Designing a nanobody against an IrrE N-terminal-like protein

How does a nanobody hold a surface where greasy side chains, exposed backbone groups and charges lie close together? Burying nonpolar surface helps, but a polar group that loses its water needs a new partner. The target posing this problem is an IrrE N-terminal-like domain-containing protein from Candidatus Moranbacteria. All structures and binding changes here come from a computer model judging predicted interfaces, and none is measured.

Target sequence: MYSYRSTIGLFIQPYFFMEIYFEYNDESVRRSIDILRPFLPGIPESMHFRYPEELLAGKDNSSVIENDDHLYDASNMKNALAYLWREKRNVLSNALVAYCEKGGISLYEEYSCAMTFYGPYGFYELPCNIFLNVAMGKDVEFLFETMLHELLHIVLNNQLENLPYVEREKMVDNTFVKIWGDEFPSYEKQLFE

Starting nanobody: QVQLQESGGGLVQPGGSLRLSCAASGSTSSINYMGWYRQVPGKERELVATINSGGGTYFADSARGRFTISRGNAKNTVYLQMNNLKPEDTAVYYCWSHEYLFSGPGTWGQGTQVTVSS

The predicted pose of the binder on its target:
Amino acid sequence: MYSYRSTIGLFIQPYFFMEIYFEYNDESVRRSIDILRPFLPGIPESMHFRYPEELLAGKDNSSVIENDDHLYDASNMKNALAYLWREKRNVLSNALVAYCEKGGISLYEEYSCAMTFYGPYGFYELPCNIFLNVAMGKDVEFLFETMLHELLHIVLNNQLENLPYVEREKMVDNTFVKIWGDEFPSYEKQLFE
Amino acid sequence: QVQLQESGGGLVQPGGSLRLSCAASGSTSSINYMGWYRQVPGKERELVATINSGGGTYFADSARGRFTISRGNAKNTVYLQMNNLKPEDTAVYYCWSHEYLFSGPGTWGQGTQVTVSS
Repeated sequence: MYSYRSTIGLFIQPYFFMEIYFEYNDESVRRSIDILRPFLPGIPESMHFRYPEELLAGKDNSSVIENDDHLYDASNMKNALAYLWREKRNVLSNALVAYCEKGGISLYEEYSCAMTFYGPYGFYELPCNIFLNVAMGKDVEFLFETMLHELLHIVLNNQLENLPYVEREKMVDNTFVKIWGDEFPSYEKQLFE
Repeated sequence: QVQLQESGGGLVQPGGSLRLSCAASGSTSSINYMGWYRQVPGKERELVATINSGGGTYFADSARGRFTISRGNAKNTVYLQMNNLKPEDTAVYYCWSHEYLFSGPGTWGQGTQVTVSS
């Protein structure tokens, strides 16, 4: 059994699924802000994206985070996502492991999924960190699918890194449907012109 | 793969100016963002400024009004003009680059020391 972050090799038969640890705390919210700041110039008007003006400068985000914590129930969403993961992790991780073994893709055994109030619906930080924005009115099922979508960006990073944005998103959506489509029949691929 | 090389650091008196340069080489067509972070020993790296391929910029509060950021004509070089330097600006300055989308891998330079002291 793996108890810390490690790479699952091609010839190791996993009898334990990969783990996702769910978090909500001030440190992870501040980390999400730090990840987003360098990209603020150039966010398309059409992108679903939340970043309050009060966060545009300064190192101390305490009052903005406290206000958003009062408005949005990130703790409840964290617990709901963790419950869904526990219910589905055998099926989901077995399918992902099988896909990665065929493709020679390495997996970590542990990933994190942190709640935030900022940015797009979901984003990630390599090698293992996922962020979900709970402040944009989406339910637990949507955010769970979003988490899995971001997980595929992480897992497929080496296959995606030289592709243009649209092709990356298409590959992730196609992989999602291929390995998890039966579990998520309402998952919607992004449409590109 | 992208490689970043910084230059322009050094020792300067309070109130002085420095201009940092960073040249990107390698697979530069994927770069959409370039910028600068800085790090004081014992602290986390902090964002100073970024510029995207369209010329949009962002500045941390500590830099706004005193620093400017620009890209060279070929867009593979970024410059940080630092004016009215203060002892608090003493740090290792790292060039940073990133492709389109705010997630995924970024690239860091080796760092250049800026020291502001009397």

Residues are numbered sequentially along each chain, without an antibody numbering scheme. Mutations are always in the nanobody, and the starting design is the first lead.

1. Problem: What does S30N/Y33F/F102I do? In CDR1, S30 has no steady contact, while Y33 rests on target F39 and P41 and hydrogen-bonds to their backbone. F102 in CDR3 fills a hydrophobic pocket of target L36, F39, M47, F49, P120 and F123. Solution: The variant ranks far worse, and the model cannot place it reliably. A hydroxyl and an aromatic ring go together, so neither loss can be singled out.

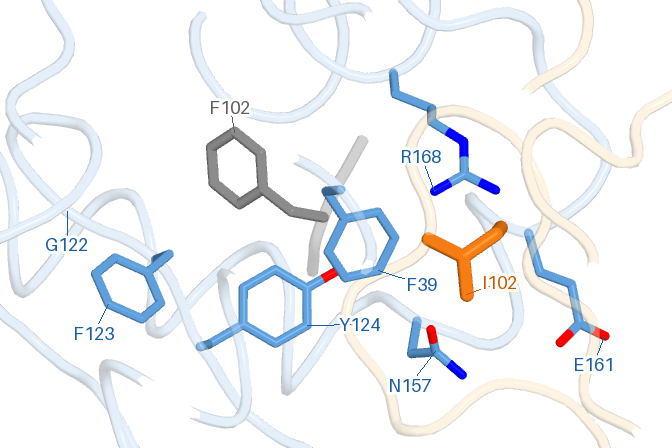
F102I overlaid on the earlier pose near target F39, F123 and Y124, with the old side chain gray, the new one orange and target residues blue. Throughout, dashed lines are the polar contacts of just the one model drawn; the text counts only contacts that most of the models share.

2. Problem: How does S30N/Y58D/F102I fare? Alongside the changes at the free S30 and pocket-bound F102, it replaces CDR2's Y58, which lies against target R37, L40 and P41. Solution: Predicted affinity falls sharply, with no dependable pose. F102I is common to both variants so far, but has not been tested alone.

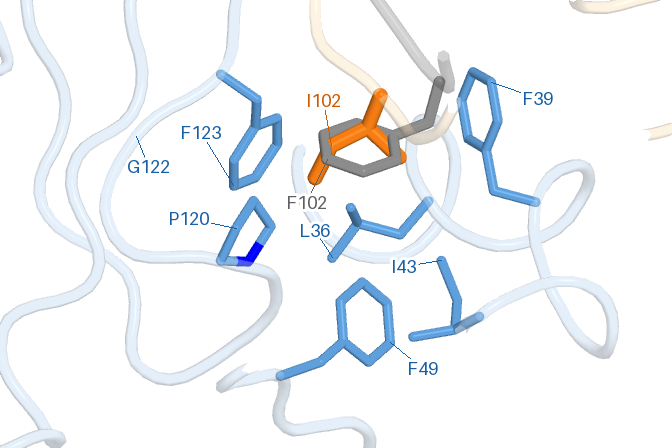
F102I with target L36, F39, I43, F49, P120 and F123.

3. Problem: What follows from Y33W/S103R/G104Y? Y33 bonds to the backbone of target F39 and P41. In CDR3, S103 bonds to the backbone of target Y124, a residue that G104 only grazes. Solution: Binding is predicted to weaken greatly, and the placement is uncertain. Every replacement is larger, so crowding is plausible.

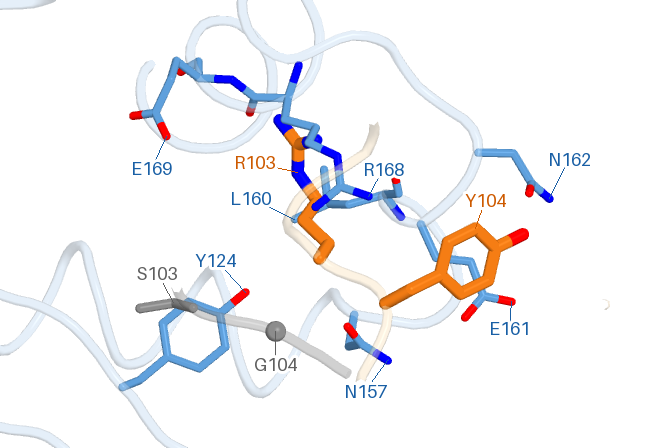
S103R/G104Y overlaid on the earlier pose near target Y124, N157, E161 and R168.

4. Problem: Does S30N/Y33F/N52S help or hurt? S30 is free, Y33 lies on target F39 and P41, and both Y33 and CDR2's N52 hydrogen-bond to the P41 backbone. Solution: This variant ranks better and becomes the current lead. F33 sits against target F39 and G42, S52 keeps the bond to P41, and N30 has no steady partner. The tyrosine hydroxyl appears dispensable here, though the gain belongs to the whole set.

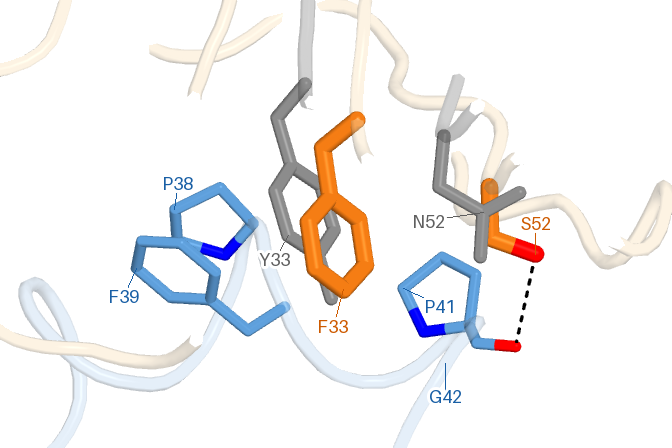
Y33F/N52S with target P38, F39, P41 and G42.

5. Problem: What happens with N32E/Y58D/F102I? N32 in CDR1 has no lasting contact. Y58 now hydrogen-bonds to target R37 while covering L40 and P41, and F102 occupies the pocket, including target I43. Solution: The variant is predicted to bind far more weakly, and no reliable pose emerges. It adds acidic groups and removes aromatic ones at once, leaving the cause open.

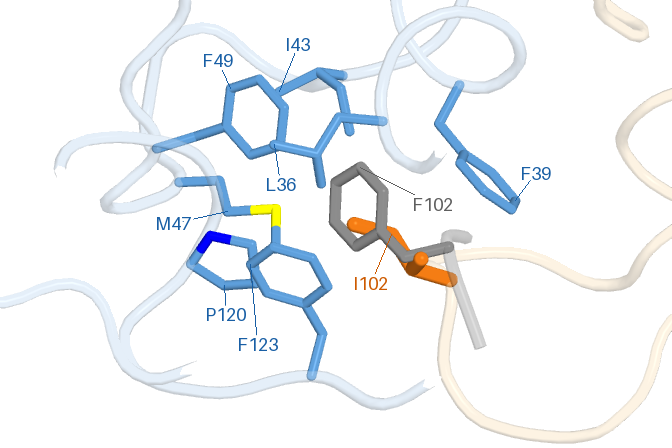
F102I with target L36, F39, I43, M47, F49, P120 and F123.

6. Problem: What is the effect of T50I/G56K/W96I? In CDR2, T50 hydrogen-bonds to the backbone of target P38, and G56 brushes P41. W96 in CDR3 leans on target P38 and F39. Solution: It ranks far worse, without a trustworthy pose. Isoleucine can supply neither threonine's hydrogen bond nor tryptophan's broad face, and lysine may fit poorly at 56.

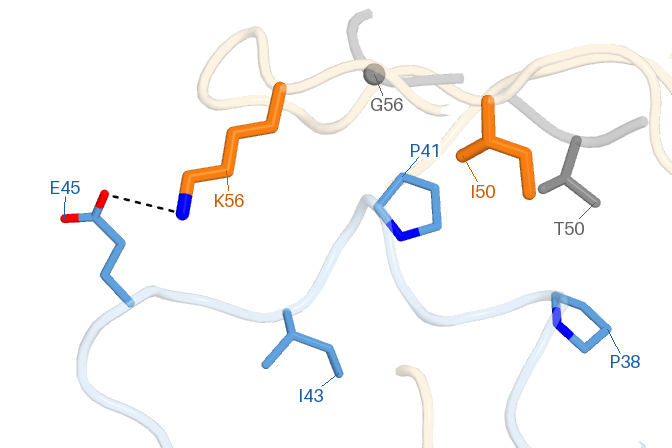
T50I/G56K with target P38, P41, I43 and E45.

7. Problem: Where does Y58D/F102I/G106S rank? Y58 contacts target R37, L40 and P41, F102 sits in the pocket, and G106 in CDR3 has no steady partner. Solution: Predicted affinity rises, making this the current lead. D58 forms a salt bridge with target R37, and I102 meets target L36, F39, I43, F49, P120 and F123. S106 stays free. Nanobody Q1 and S27 gain hydrogen bonds to target E161 and N162, respectively, while S52 loses its bond to P41 and E99 its salt bridge to R168. Charge pairing and hydrophobic fit may help, but Y58D/F102I also appears in variants 2 and 5, so its value seems to depend on the surrounding sequence in ways the contacts do not explain.

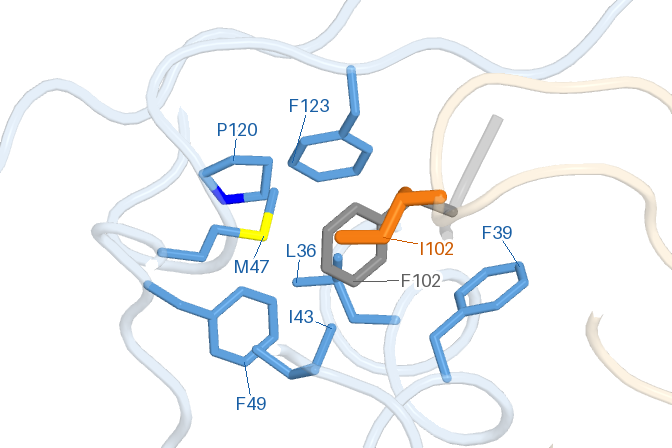
F102I with target L36, F39, I43, M47, F49, P120 and F123.

8. Problem: What does G56L/T57I/Y100F change? G56 and T57 only skim target P41. Y100 in CDR3 lies against target Y165 and R168 and hydrogen-bonds to the L163 backbone. Solution: Predicted affinity drops steeply, and the model finds no convincing pose. Losing Y100's hydroxyl could matter, as could the added bulk in CDR2.

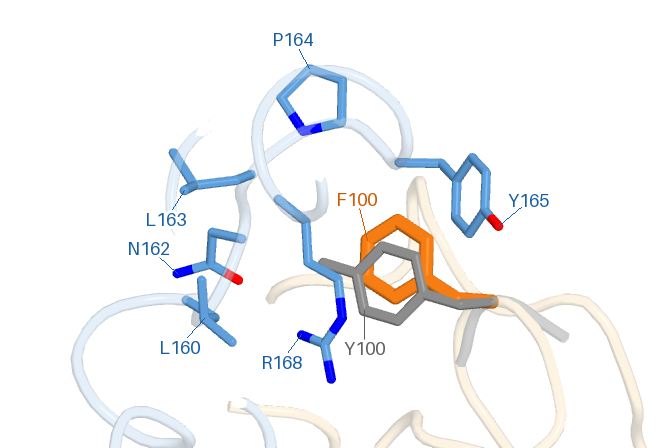
Y100F overlaid on the earlier pose near target L163, Y165 and R168.

9. Problem: How does S27A/F33I/G56R compare? S27 in CDR1 bonds to target N162, F33 covers F39 and G42, and G56 lightly touches P41. Solution: It is predicted to bind more weakly. A27 loses the hydrogen bond, I33 touches target F39 and P41, and R56 bonds to the backbone of P41 and I43. Nanobody Q1, L47 and T50 also give up contacts with target E161, R37 and P41, respectively. The new bonds apparently do not repay the losses.

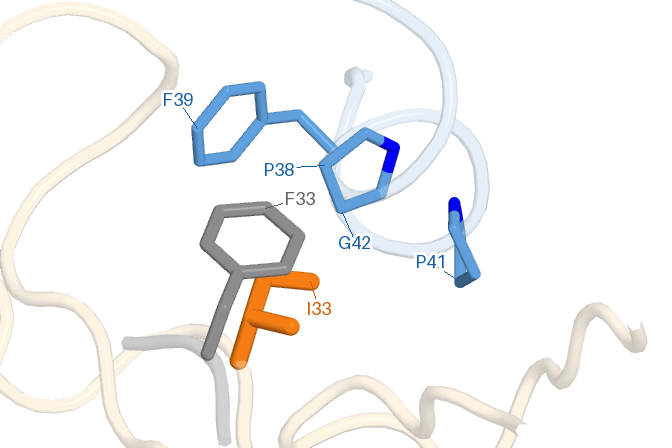
F33I with target P38, F39, P41 and G42.

10. Problem: What does L101I do alone? L101 in CDR3 rests on target I43, P44 and M47. Solution: The mutation is predicted to strengthen binding and joins the current lead. I101 retains only the P44 contact, while nanobody S103 trades a hydrogen bond to target E150 for one to the Y124 backbone. Isoleucine branches closer to the backbone, which may settle the loop in a better position despite touching less.

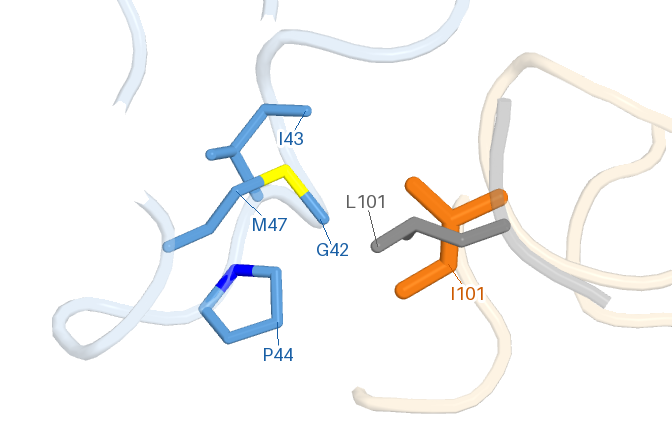
L101I with target G42, I43, P44 and M47.

11. Problem: What comes of S27T/N30Y/G104R? S27 hydrogen-bonds to target N162, N30 now bonds to the L163 backbone, and G104 uses its own backbone to bond to Y124. Solution: The variant ranks far worse and cannot be placed with confidence. Larger side chains may disturb these close polar contacts.

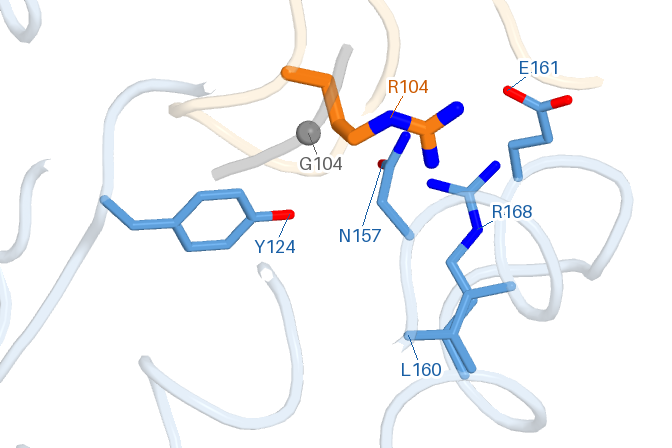
G104R with target Y124, N157, L160, E161 and R168.

12. Problem: How does the model judge T50A/G56M/Y100W? T50 and Y100 bond to the backbone of target P38 and L163, respectively, and G56 sits at the edge of P41. Solution: It predicts much weaker binding and gives no reliable pose. Both bonding hydroxyls disappear and position 56 grows, any of which might be responsible.

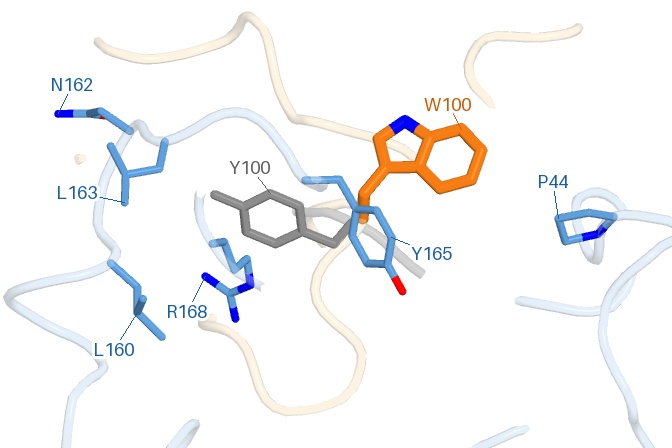
Y100W overlaid on the earlier pose near target L163, Y165 and R168.

13. Problem: What about S27D/Y100F/I102G? S27 bonds to target N162, Y100 to the L163 backbone, and I102 fills the hydrophobic pocket. Solution: Predicted affinity falls a long way, and the pose is unresolved. Glycine would leave the pocket empty and loosen the loop, although the other mutations may contribute.

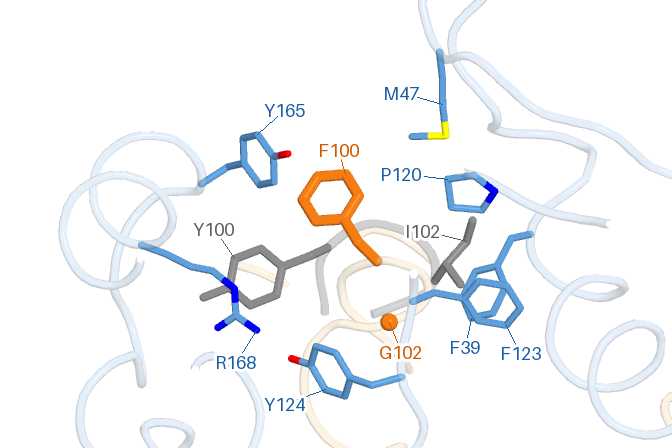
I102G/Y100F overlaid on the earlier pose near target F39, F123, Y165 and R168.

14. Problem: What does G56Y do by itself? G56 makes only glancing contact with target P41. Solution: It ranks far worse. Y56 and nanobody S52 both settle against P41, but S103 loses its bond to the target Y124 backbone. Glycine may permit a CDR2 shape that larger residues disturb, which would fit the declines in every variant altering this position.

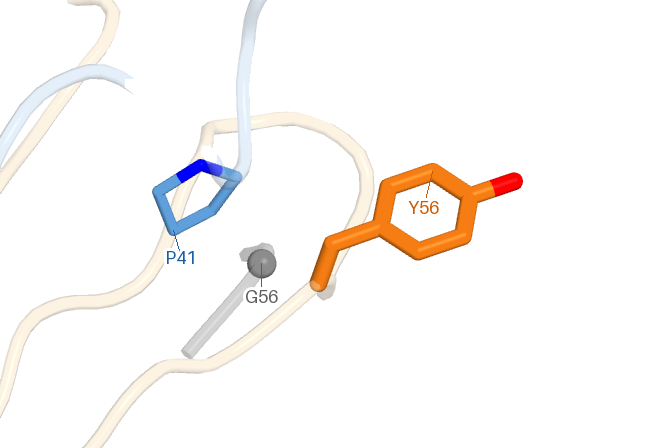
G56Y with target P41.

15. Problem: How does T50V/H98V/S103Y turn out? T50 and S103 bond to the backbone of target P38 and Y124, respectively, and H98 in CDR3 touches F39. Solution: Binding is predicted to weaken greatly, with no credible pose. Valine mimics threonine's shape without its hydroxyl, and tyrosine may be too large at 103, but the effects cannot be separated.

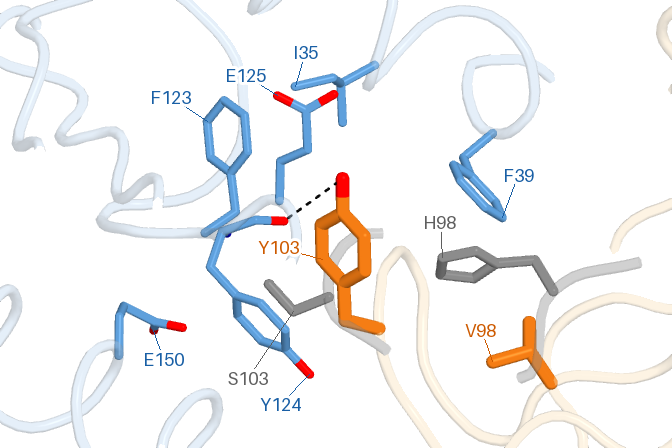
S103Y/H98V with target F39, F123, Y124 and E150.

The best design is variant 10, carrying S30N/Y33F/N52S/Y58D/L101I/F102I/G106S. It ranks far better than the start, and its interface is confidently predicted.

Final nanobody: QVQLQESGGGLVQPGGSLRLSCAASGSTSNINFMGWYRQVPGKERELVATISSGGGTDFADSARGRFTISRGNAKNTVYLQMNNLKPEDTAVYYCWSHEYIISGPSTWGQGTQVTVSS

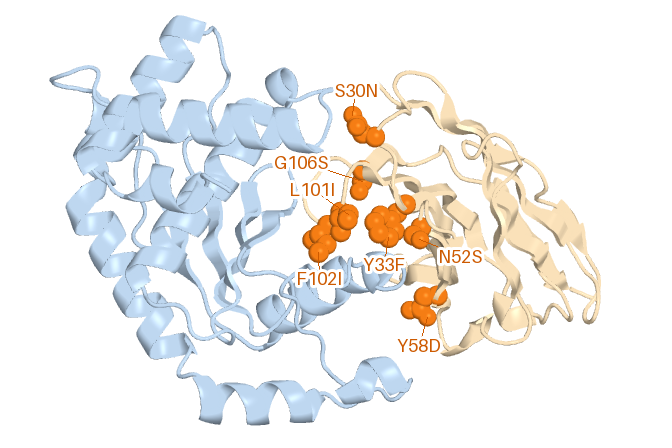
The final complex, with the target pale blue, the nanobody pale orange and the changed side chains as orange spheres.

What does this target want? The predictions favor hydrophobic cover around its P38 and F39, supplied by nanobody F33, L47, W96 and H98, with a substantial nonpolar side chain at 102 filling the pocket. Isoleucine serves there in the final sequence, and is preferred to leucine at 101. Aspartate at 58 complements target R37, though nanobody R64 leaves a like charge nearby.

Around this core, the predictions favor keeping hydrogen-bonding side chains: nanobody T50 for target P38, S103 for Y124, S27 for N162, and N30 and Y100 for L163. They argue against replacing G56 and, less directly, against bulk at 103 and 104, an empty pocket, or losing the hydroxyls at 50 and 100. Only L101I and G56Y are tested alone, so the other preferences are inferred from combinations.